Mutations in a nanobody directed at the bacterial UPF0235 protein AMK74_01535

The nanobody covered a patch of UPF0235 protein AMK74_01535 formed by the end of a helix, neighbouring strands and loops, and the N-terminus. All structures, and all gains and losses in binding, were computational estimates rather than measurements.

Target sequence: MDIPFRKTKKGISFRVKVEPRSSRQGISGLIGDALKVKVHAPPVGGAANDELIEILAAEFQVKKPSIKIARGHSSRDKIIEIEGIGSIPRLYLKDGERHGERRNIHA

Starting nanobody: QVQLVESGGGLVQPGGRLRLSCAASGFTFSSSMMQWYRQSPGTERELVAAISALGLFTDYGDSVKGRFTISRDNAKTTVYLEMNSLKPEDTATYYCSAKSFRTTYWGRGTQVTVSS

Predicted complex (target, then binder):
């Protein structure tokens, strides 16, 4: 799945539509140009926003403070910014395993 | 206790196909990136394929791109490697690996042998 995103001066930006109170956490495709994201949390007290940030941190392999909800804090329709990356990250190029461990095991 | 158990390895002829499975338990599978590595005797362990926690992103080593497919089923806490058009150079022990933000876990491996 290719996510429509924009480059910003600090990183990348894209749209999300959040589906709270879902029985399954997940990414369920695109709706228009927005990434549809299911979360377990109810839409109260920022719990859905916290879960969204955790999902995105895991998917994009970035630290939670790098992720900002630029617009739509109290809306299901949000604009997300991820700082410190210029494009969708490559999973193949993760952490020191590729340098030390993979050199040790040939990568 | 964390467990990663690979299965589905075996002996196949060149051009054959295999499907590896890795059953996971003891950690939050849906928050973990999953990877397949392989290692031949006398060589370093090599990254084969990776899939993000909910499957949005996948990536492959150049030598397997177009032939291998990684997938996951979070309801079954299982990751798969579909291997097509197998070559003798794919002969290796294949390891499942789970990576969360701070921790990496390894399976014990399953042998794949591609030989005529």
């Amino acid at each position: 799945m290719d996510i429509p995103f924009r480059k910003t001066k600090k990183g990348i930006s894209f749209r999300v539509k959040v589906e709270p109170r879902s029985s399954r956490q997940g990414i369920s495709g695109l709706i228009g140009d927005a990434l549809k994201v299911k979360v377990h949390a109810p839409p109260v007290g920022g719990a859905a926003n916290d879960e969204l940030i955790e999902i995105l941190a895991a998917e994009f392999q970035v630290k939670k403070p790098s992720i900002k909800i630029a617009r739509g804090h109290s809306s299901r329709d949000k604009i997300i910014e991820i700082e410190g990356i210029g494009s969708i990250p490559r999973l193949y190029l993760k952490d020191g395993e590729r340098h030390g461990e993979r050199r040790n095991i040939h990568a | 206790q964390v467990q990663l158990v690979e299965s589905g390895g075996g002996l196949v002829q060149p051009g054959g196909r295999l499907r590896l499975s890795c059953a996971a338990s003891g950690f939050t599978f849906s928050s973990s990136m999953m990877q397949w590595y392989r290692q031949s005797p006398g060589t370093e362990r090599e990254l084969v394929a990776a899939i993000s926690a909910l499957g949005l992103f996948t990536d492959y080593g150049d030598s397997v791109k177009g032939r291998f497919t990684i997938s996951r089923d979070n309801a079954k806490t299982t990751v798969y490697l579909e291997m097509n058009s197998l070559k003798p150079e794919d002969t290796a022990t294949y390891y499942c690996s789970a990576k969360s933000f701070r921790t990496t876990y390894w399976g014990r491996g399953t042998q794949v042998t591609v030989s005529s």

Residues were numbered sequentially along each chain, not by an antibody scheme. All mutations were in the binder, and each mutant was compared with the template, the best design up to that point.

(1) I51L/L54Q/L56Y/F57Y altered CDR2. I51 grazed target L91, L54 lay against target G26 and E59, L56 against M1, I3, I27, L35 and E59, and F57 against I3, E59, F60, I88 and L91. Grafting these mutations onto the template loosened its predicted grip. No reliable pose emerged; the added polar groups may have suited this largely hydrophobic patch poorly.

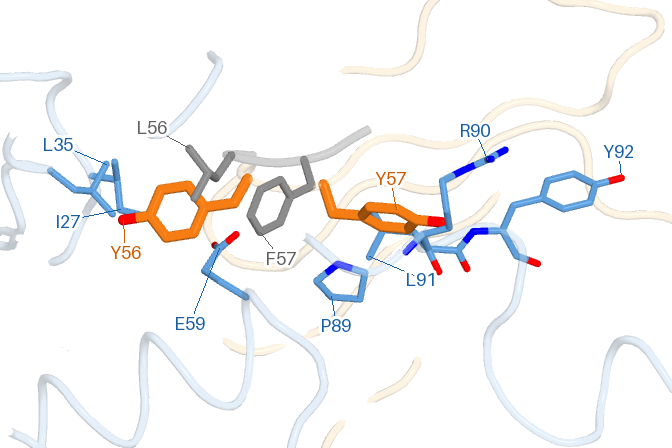
L56Y and F57Y laid onto the template pose near target I27, L35, E59 and L91, with old side chains gray, new ones orange and target residues blue. In every panel, a dashed line is a polar contact in that particular model; only those that persist from model to model count as bonds in the text.

(2) A50F/S52A changed two small CDR2 residues: A50 touched target L91, and S52 hydrogen-bonded to target E59. With this pair, computed binding came out weaker. The complex could not be modelled with confidence, but alanine lacks the hydroxyl that bonded to E59, and phenylalanine may have crowded L91.

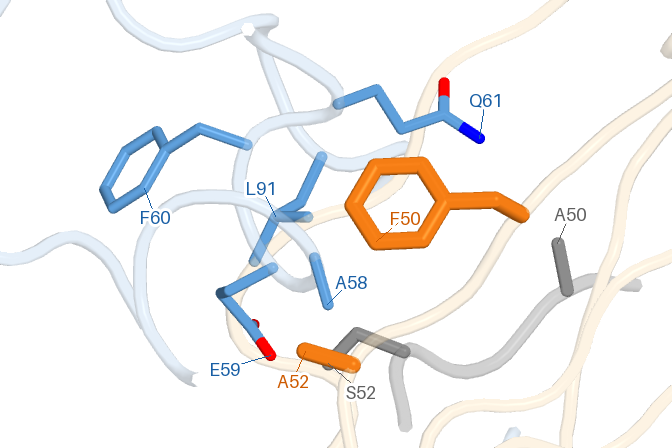
S52A and A50F near target E59, F60 and L91.

(3) G55V/F101H replaced a CDR2 glycine that brushed target E59 and a CDR3 residue with no stable contact. This mutant was predicted to bind less tightly. Its pose was uncertain, so contacts offered no explanation, although valine tolerates fewer backbone conformations than glycine.

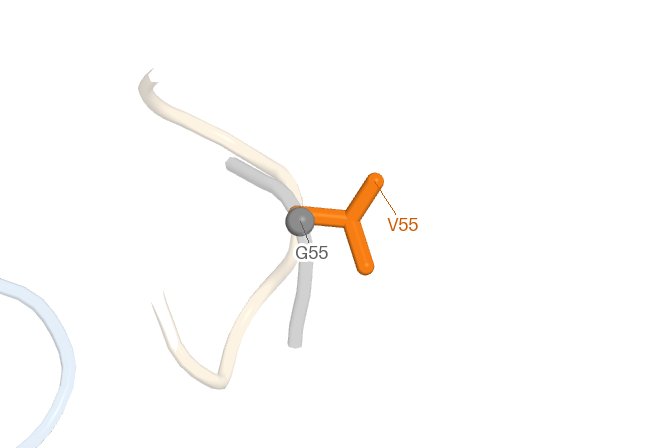
G55V laid onto the template pose, with no target residue close enough to be drawn.

(4) S31K/F101L changed CDR1 and CDR3 residues that had no lasting hold on the target. Grafting them in improved the predicted grip, and the mutant became the template. In a shifted pose, L101 packed against target Q61 and K63, K31 grazed E54 and A58, and binder L54 reached target I27. Leucine perhaps fitted the aliphatic stems of Q61 and K63 better than a rigid ring.

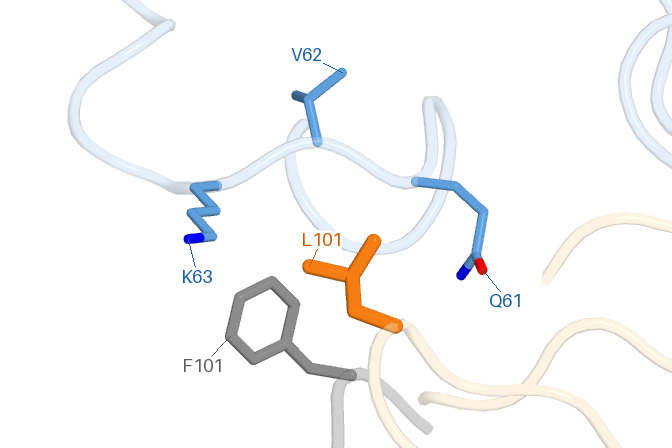
F101L beside target Q61, V62 and K63.

(5) S30N/M33K/L54Y spanned CDR1 and CDR2. S30 made no stable contact, M33 touched target L91, and L54 lay on target G26, I27, I55 and E59. With these mutations, computed binding came out far stronger, and all three were carried forward. The pose moved, and both N30 and Y54 hydrogen-bonded to target Q25. Y54 kept the leucine's contacts, including a backbone bond to E59, and K33 still touched L91. The new bonds probably outweighed the packing lost by binder A50 and S52.

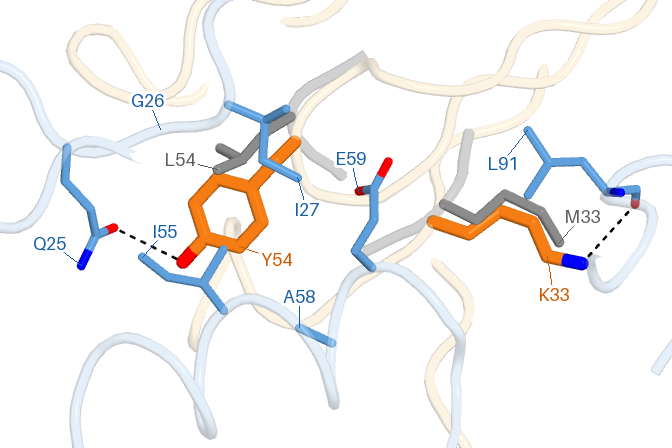
L54Y and M33K near target Q25, I27, I55, E59 and L91.

(6) K33L/Y54R/F57L replaced the lysine on target L91, the tyrosine spanning target Q25 to E59, and the phenylalanine on E59, F60, I88 and L91. The mutant was expected to bind much less tightly. R54 still bonded to Q25 but left G26, I27 and I55, L57 kept only I88 and L91, and binder N30 lost its bond. Reduced nonpolar packing was a likely cause.

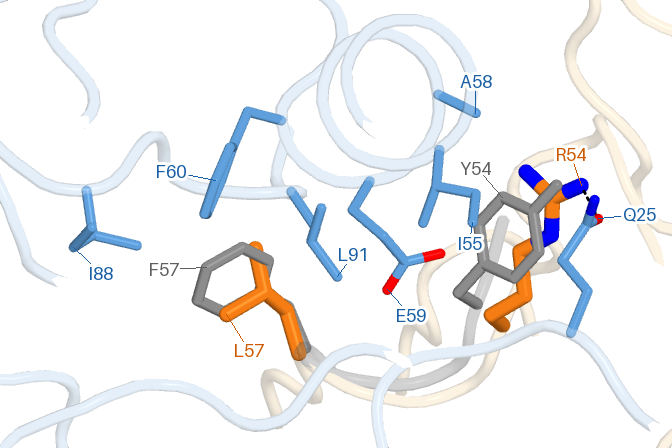
Y54R and F57L near target Q25, I55, F60 and I88.

(7) K33Y/Y54I/T58I changed two residues touching target L91, T58 only lightly, and the tyrosine bonded to target Q25. Grafting them in greatly loosened the modelled grip. I54 retained most of the packing but lost Q25. That loss may have mattered more than the gains, which included a bond from Y33 to the target E59 backbone and a salt bridge between binder K31 and target E54.

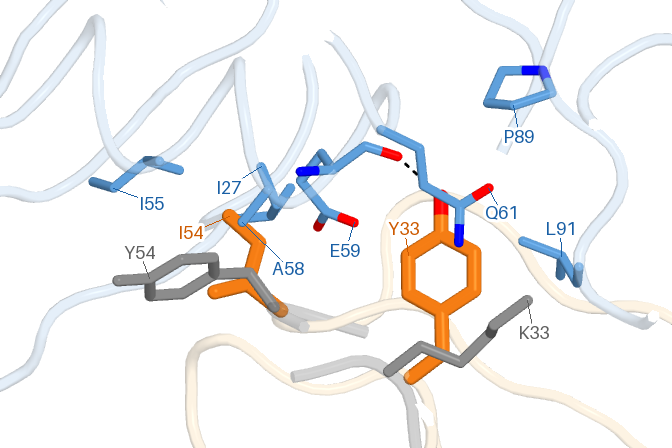
Y54I and K33Y near target I27, I55, E59, Q61 and L91.

(8) I51F/Y54F/F57W altered I51, which skimmed target L91, and the aromatics resting on target Q25 and F60. With these, predicted binding came out far weaker. F54 still packed on G26, I27, I55 and E59, but neither it nor binder N30 bonded to Q25. W57 traded E59 and I88 for P89. The tyrosine hydroxyl therefore seemed valuable, though it was not tested alone.

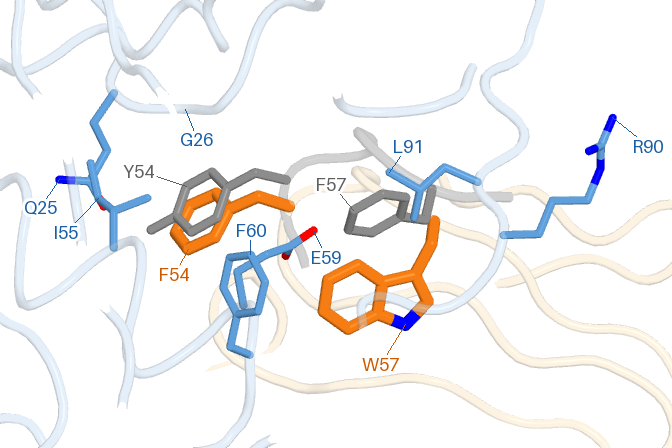
Y54F and F57W near target Q25, I55, F60 and L91.

(9) T28D/K33L/Y54L changed a CDR1 residue away from the target, the lysine on target L91 and the tyrosine on Q25, I27 and I55. This mutant was predicted to bind far less tightly. L33 added Q61, but L54 missed I27 and I55, both bonds to Q25 disappeared, and binder A53 left target A58 and E59. Leucine apparently could not fill both roles of the tyrosine.

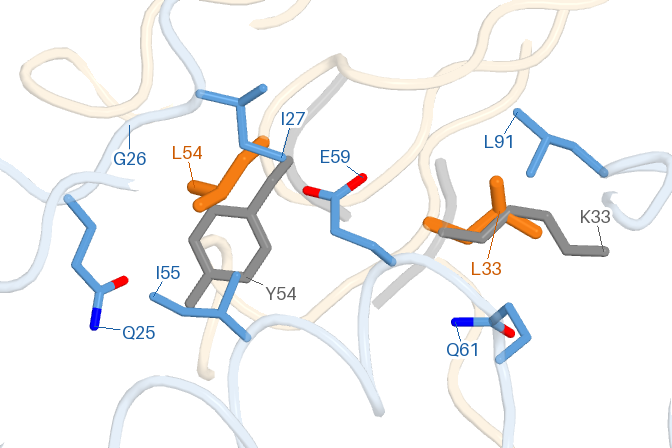
Y54L and K33L near target Q25, I27, I55, Q61 and L91.

(10) N30S/K33Y/S52G/F57H replaced the hydrogen-bonding partners of target Q25 (N30) and E59 (S52), along with two residues packed on L91. Grafting the set in sharply loosened the predicted grip. No dependable pose was found. Glycine cannot supply the serine's side-chain bond, and histidine was probably too polar for target F60 and I88.

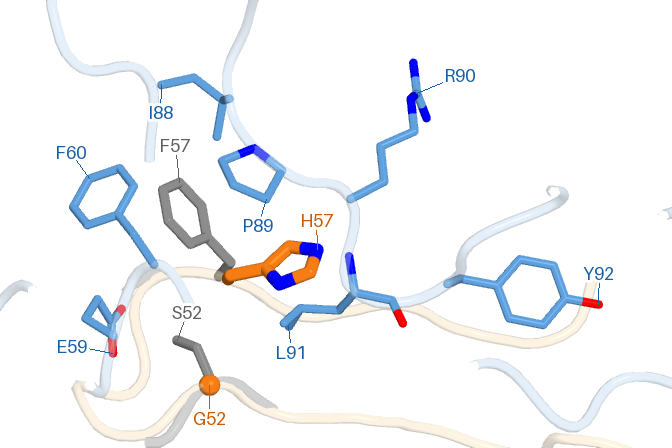
F57H and S52G laid onto the template pose near target E59, F60, I88 and L91.

(11) Q35G/Y54L/D59Q/L101K affected all three CDRs. Q35 had no stable contact, Y54 bonded to target Q25, D59 touched target Y92, and L101 lay on target Q61, V62 and K63. With these, computed binding came out much weaker. Q59 bonded to the target L91 backbone, but both Q25 bonds were lost, and K101 made no lasting contact, perhaps repelled by K63.

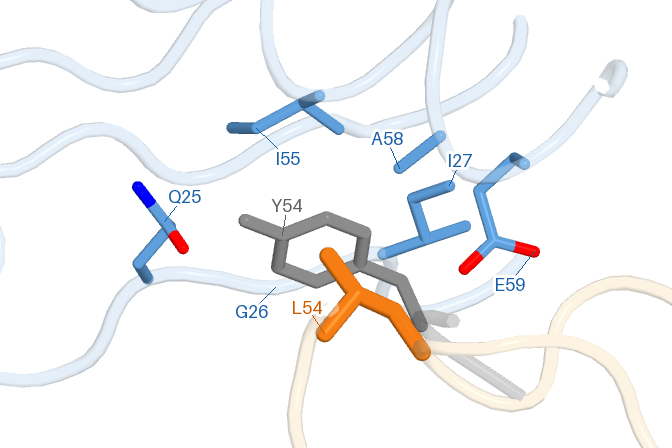
Y54L near target Q25, I27, I55 and E59.

(12) L56M/F57Y/S100R changed the leucine among target M1, I3, I27 and L35, the phenylalanine on F60 and I88, and a serine grazing Q61. The mutant was expected to bind less tightly. M56 lost I3 but gained F60 and a backbone bond to M1. Y57 exchanged E59 and L91 for R90 and Y92, and R100 found no stable partner. These mixed changes did not clearly explain the decline.

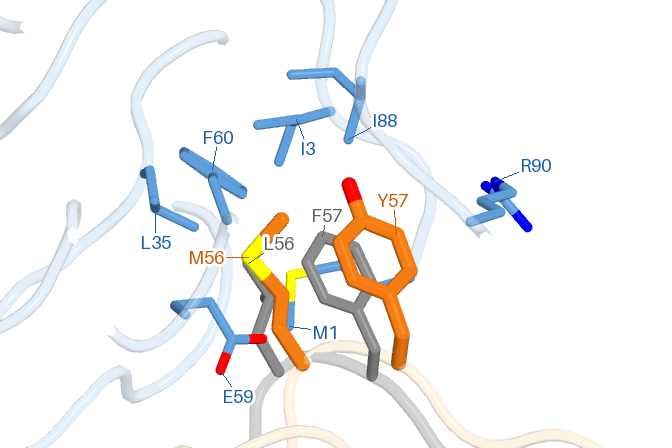
L56M and F57Y near target M1, I3, L35, F60 and R90.

(13) N30H/S52Y enlarged the residues hydrogen-bonded to target Q25 and E59. Grafting the pair in greatly loosened the computed grip. The pose shifted, H30 only brushed Q25, and Y52 packed on E59 and Q61 without bonding. Both sites seemed to prefer short polar side chains.

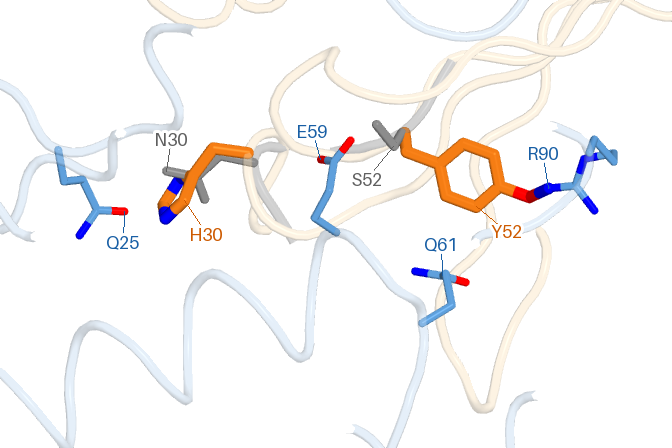
S52Y and N30H near target Q25, E59 and Q61, with the old binder laid onto the new pose.

(14) S52K/Y54K/F57I/S100T replaced the serine bonded to target E59, the aromatics on Q25 and F60, and the serine near Q61. With these, predicted binding came out far weaker. The pose was unreliable; any attraction between the lysines and E59 presumably failed to offset the loss of two rings.

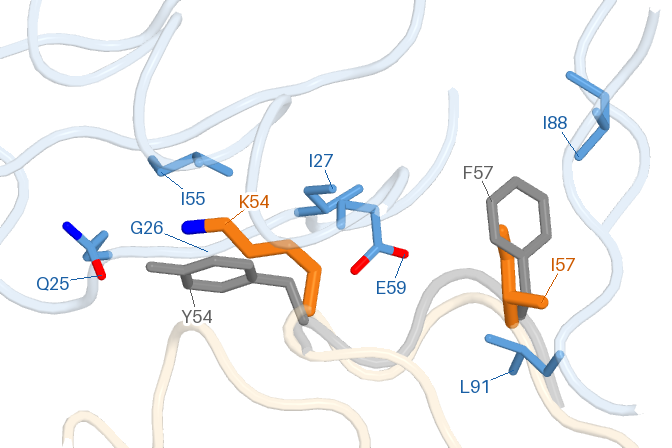
Y54K and F57I laid onto the template pose near target Q25, I55, E59 and I88.

(15) S52A/Y54N/G55Y/L56M changed four CDR2 residues around target E59, of which Y54 and L56 also touched target I27. This mutant was predicted to bind much less tightly. No credible pose resulted. The missing serine hydroxyl, the smaller side chain at 54 and the replaced glycine could each have contributed.

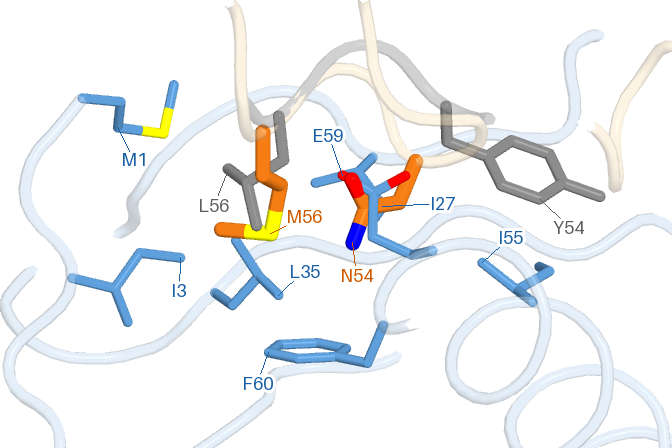
L56M and Y54N laid onto the template pose near target I3, I27, I55 and E59.

(16) S52G/Y54N/L56F altered three residues that hydrogen-bonded to target E59, the last two through the backbone. Grafting them in severely loosened the predicted grip. The pose was again uncertain. Asparagine was probably too small to span target Q25 and I55, and phenylalanine may have fitted poorly between I3 and L35.

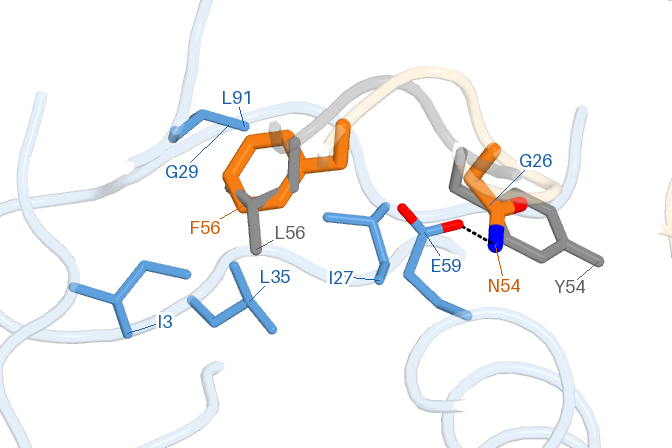
L56F and Y54N near target I3, I27, L35 and E59.

(17) S32F/S100D/R102E/T103N changed one CDR1 and three CDR3 residues, of which only S100 grazed the target, at Q61. With these, computed binding came out stronger, and the mutant became the template. The new side chains gained no contacts, although the pose shifted and binder K33 reached target Y92. Added negative charge near a lysine-rich target loop may have helped, but the contacts did not settle the cause.

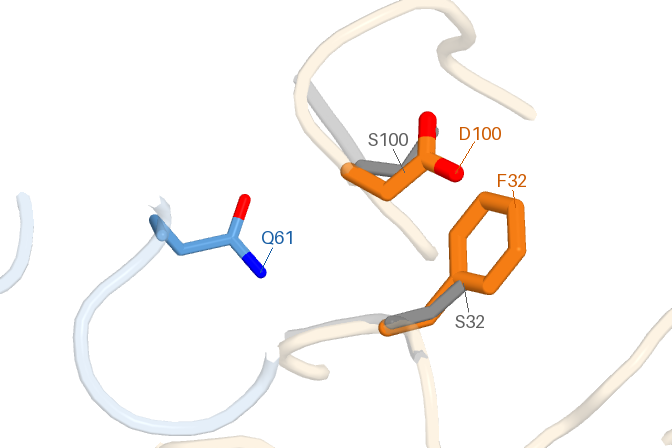
S100D and S32F, with target Q61.

(18) Y54L/F57L/K99R replaced the tyrosine bonded to target Q25, the phenylalanine on E59, F60 and I88, and a CDR3 lysine brushing Q61. The mutant was expected to bind far less tightly. L54 packed only on I55, L57 on F60 and L91, and binder N30 no longer bonded to Q25. The leucines probably covered too little of the surface that the rings had occupied.

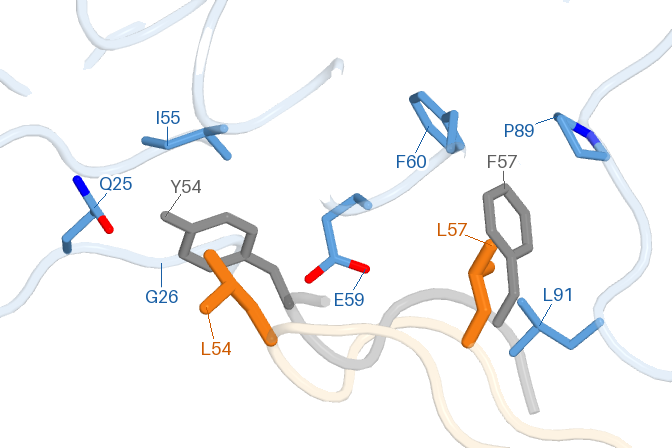
Y54L and F57L near target Q25, I55, F60 and L91.

Mutant 17 was the best design, combining S30N/S31K/S32F/M33K/L54Y/S100D/F101L/R102E/T103N. It was modelled with confidence and predicted to bind far more strongly than the starting nanobody.

Final sequence: QVQLVESGGGLVQPGGRLRLSCAASGFTFNKFKMQWYRQSPGTERELVAAISAYGLFTDYGDSVKGRFTISRDNAKTTVYLEMNSLKPEDTATYYCSAKDLENTYWGRGTQVTVSS

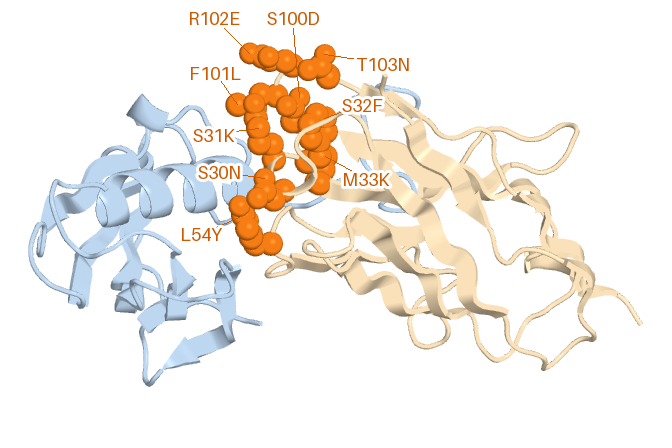
The final complex, with the target pale blue, the binder pale orange and side chains that differ from the start as orange spheres.

The predictions favored an interface centred on CDR2, with binder S52 and the backbone of A53, Y54 and L56 hydrogen-bonded to target E59. Position 54 was best served by tyrosine, which packed on target G26, I27 and I55 while joining binder N30 in bonding to Q25. Hydrophobic side chains completed the site: binder L56 on target M1, I3 and L35, F57 on F60 and I88, and L101 on Q61, V62 and K63. Lysines at binder 31 and 33 and an acidic CDR3 accompanied gains, though no mutation was tested singly. The predictions argued against breaking the Q25 bonds, removing or enlarging the serine side chain at 52, and replacing G55, L56, F57 or the tyrosine at 54.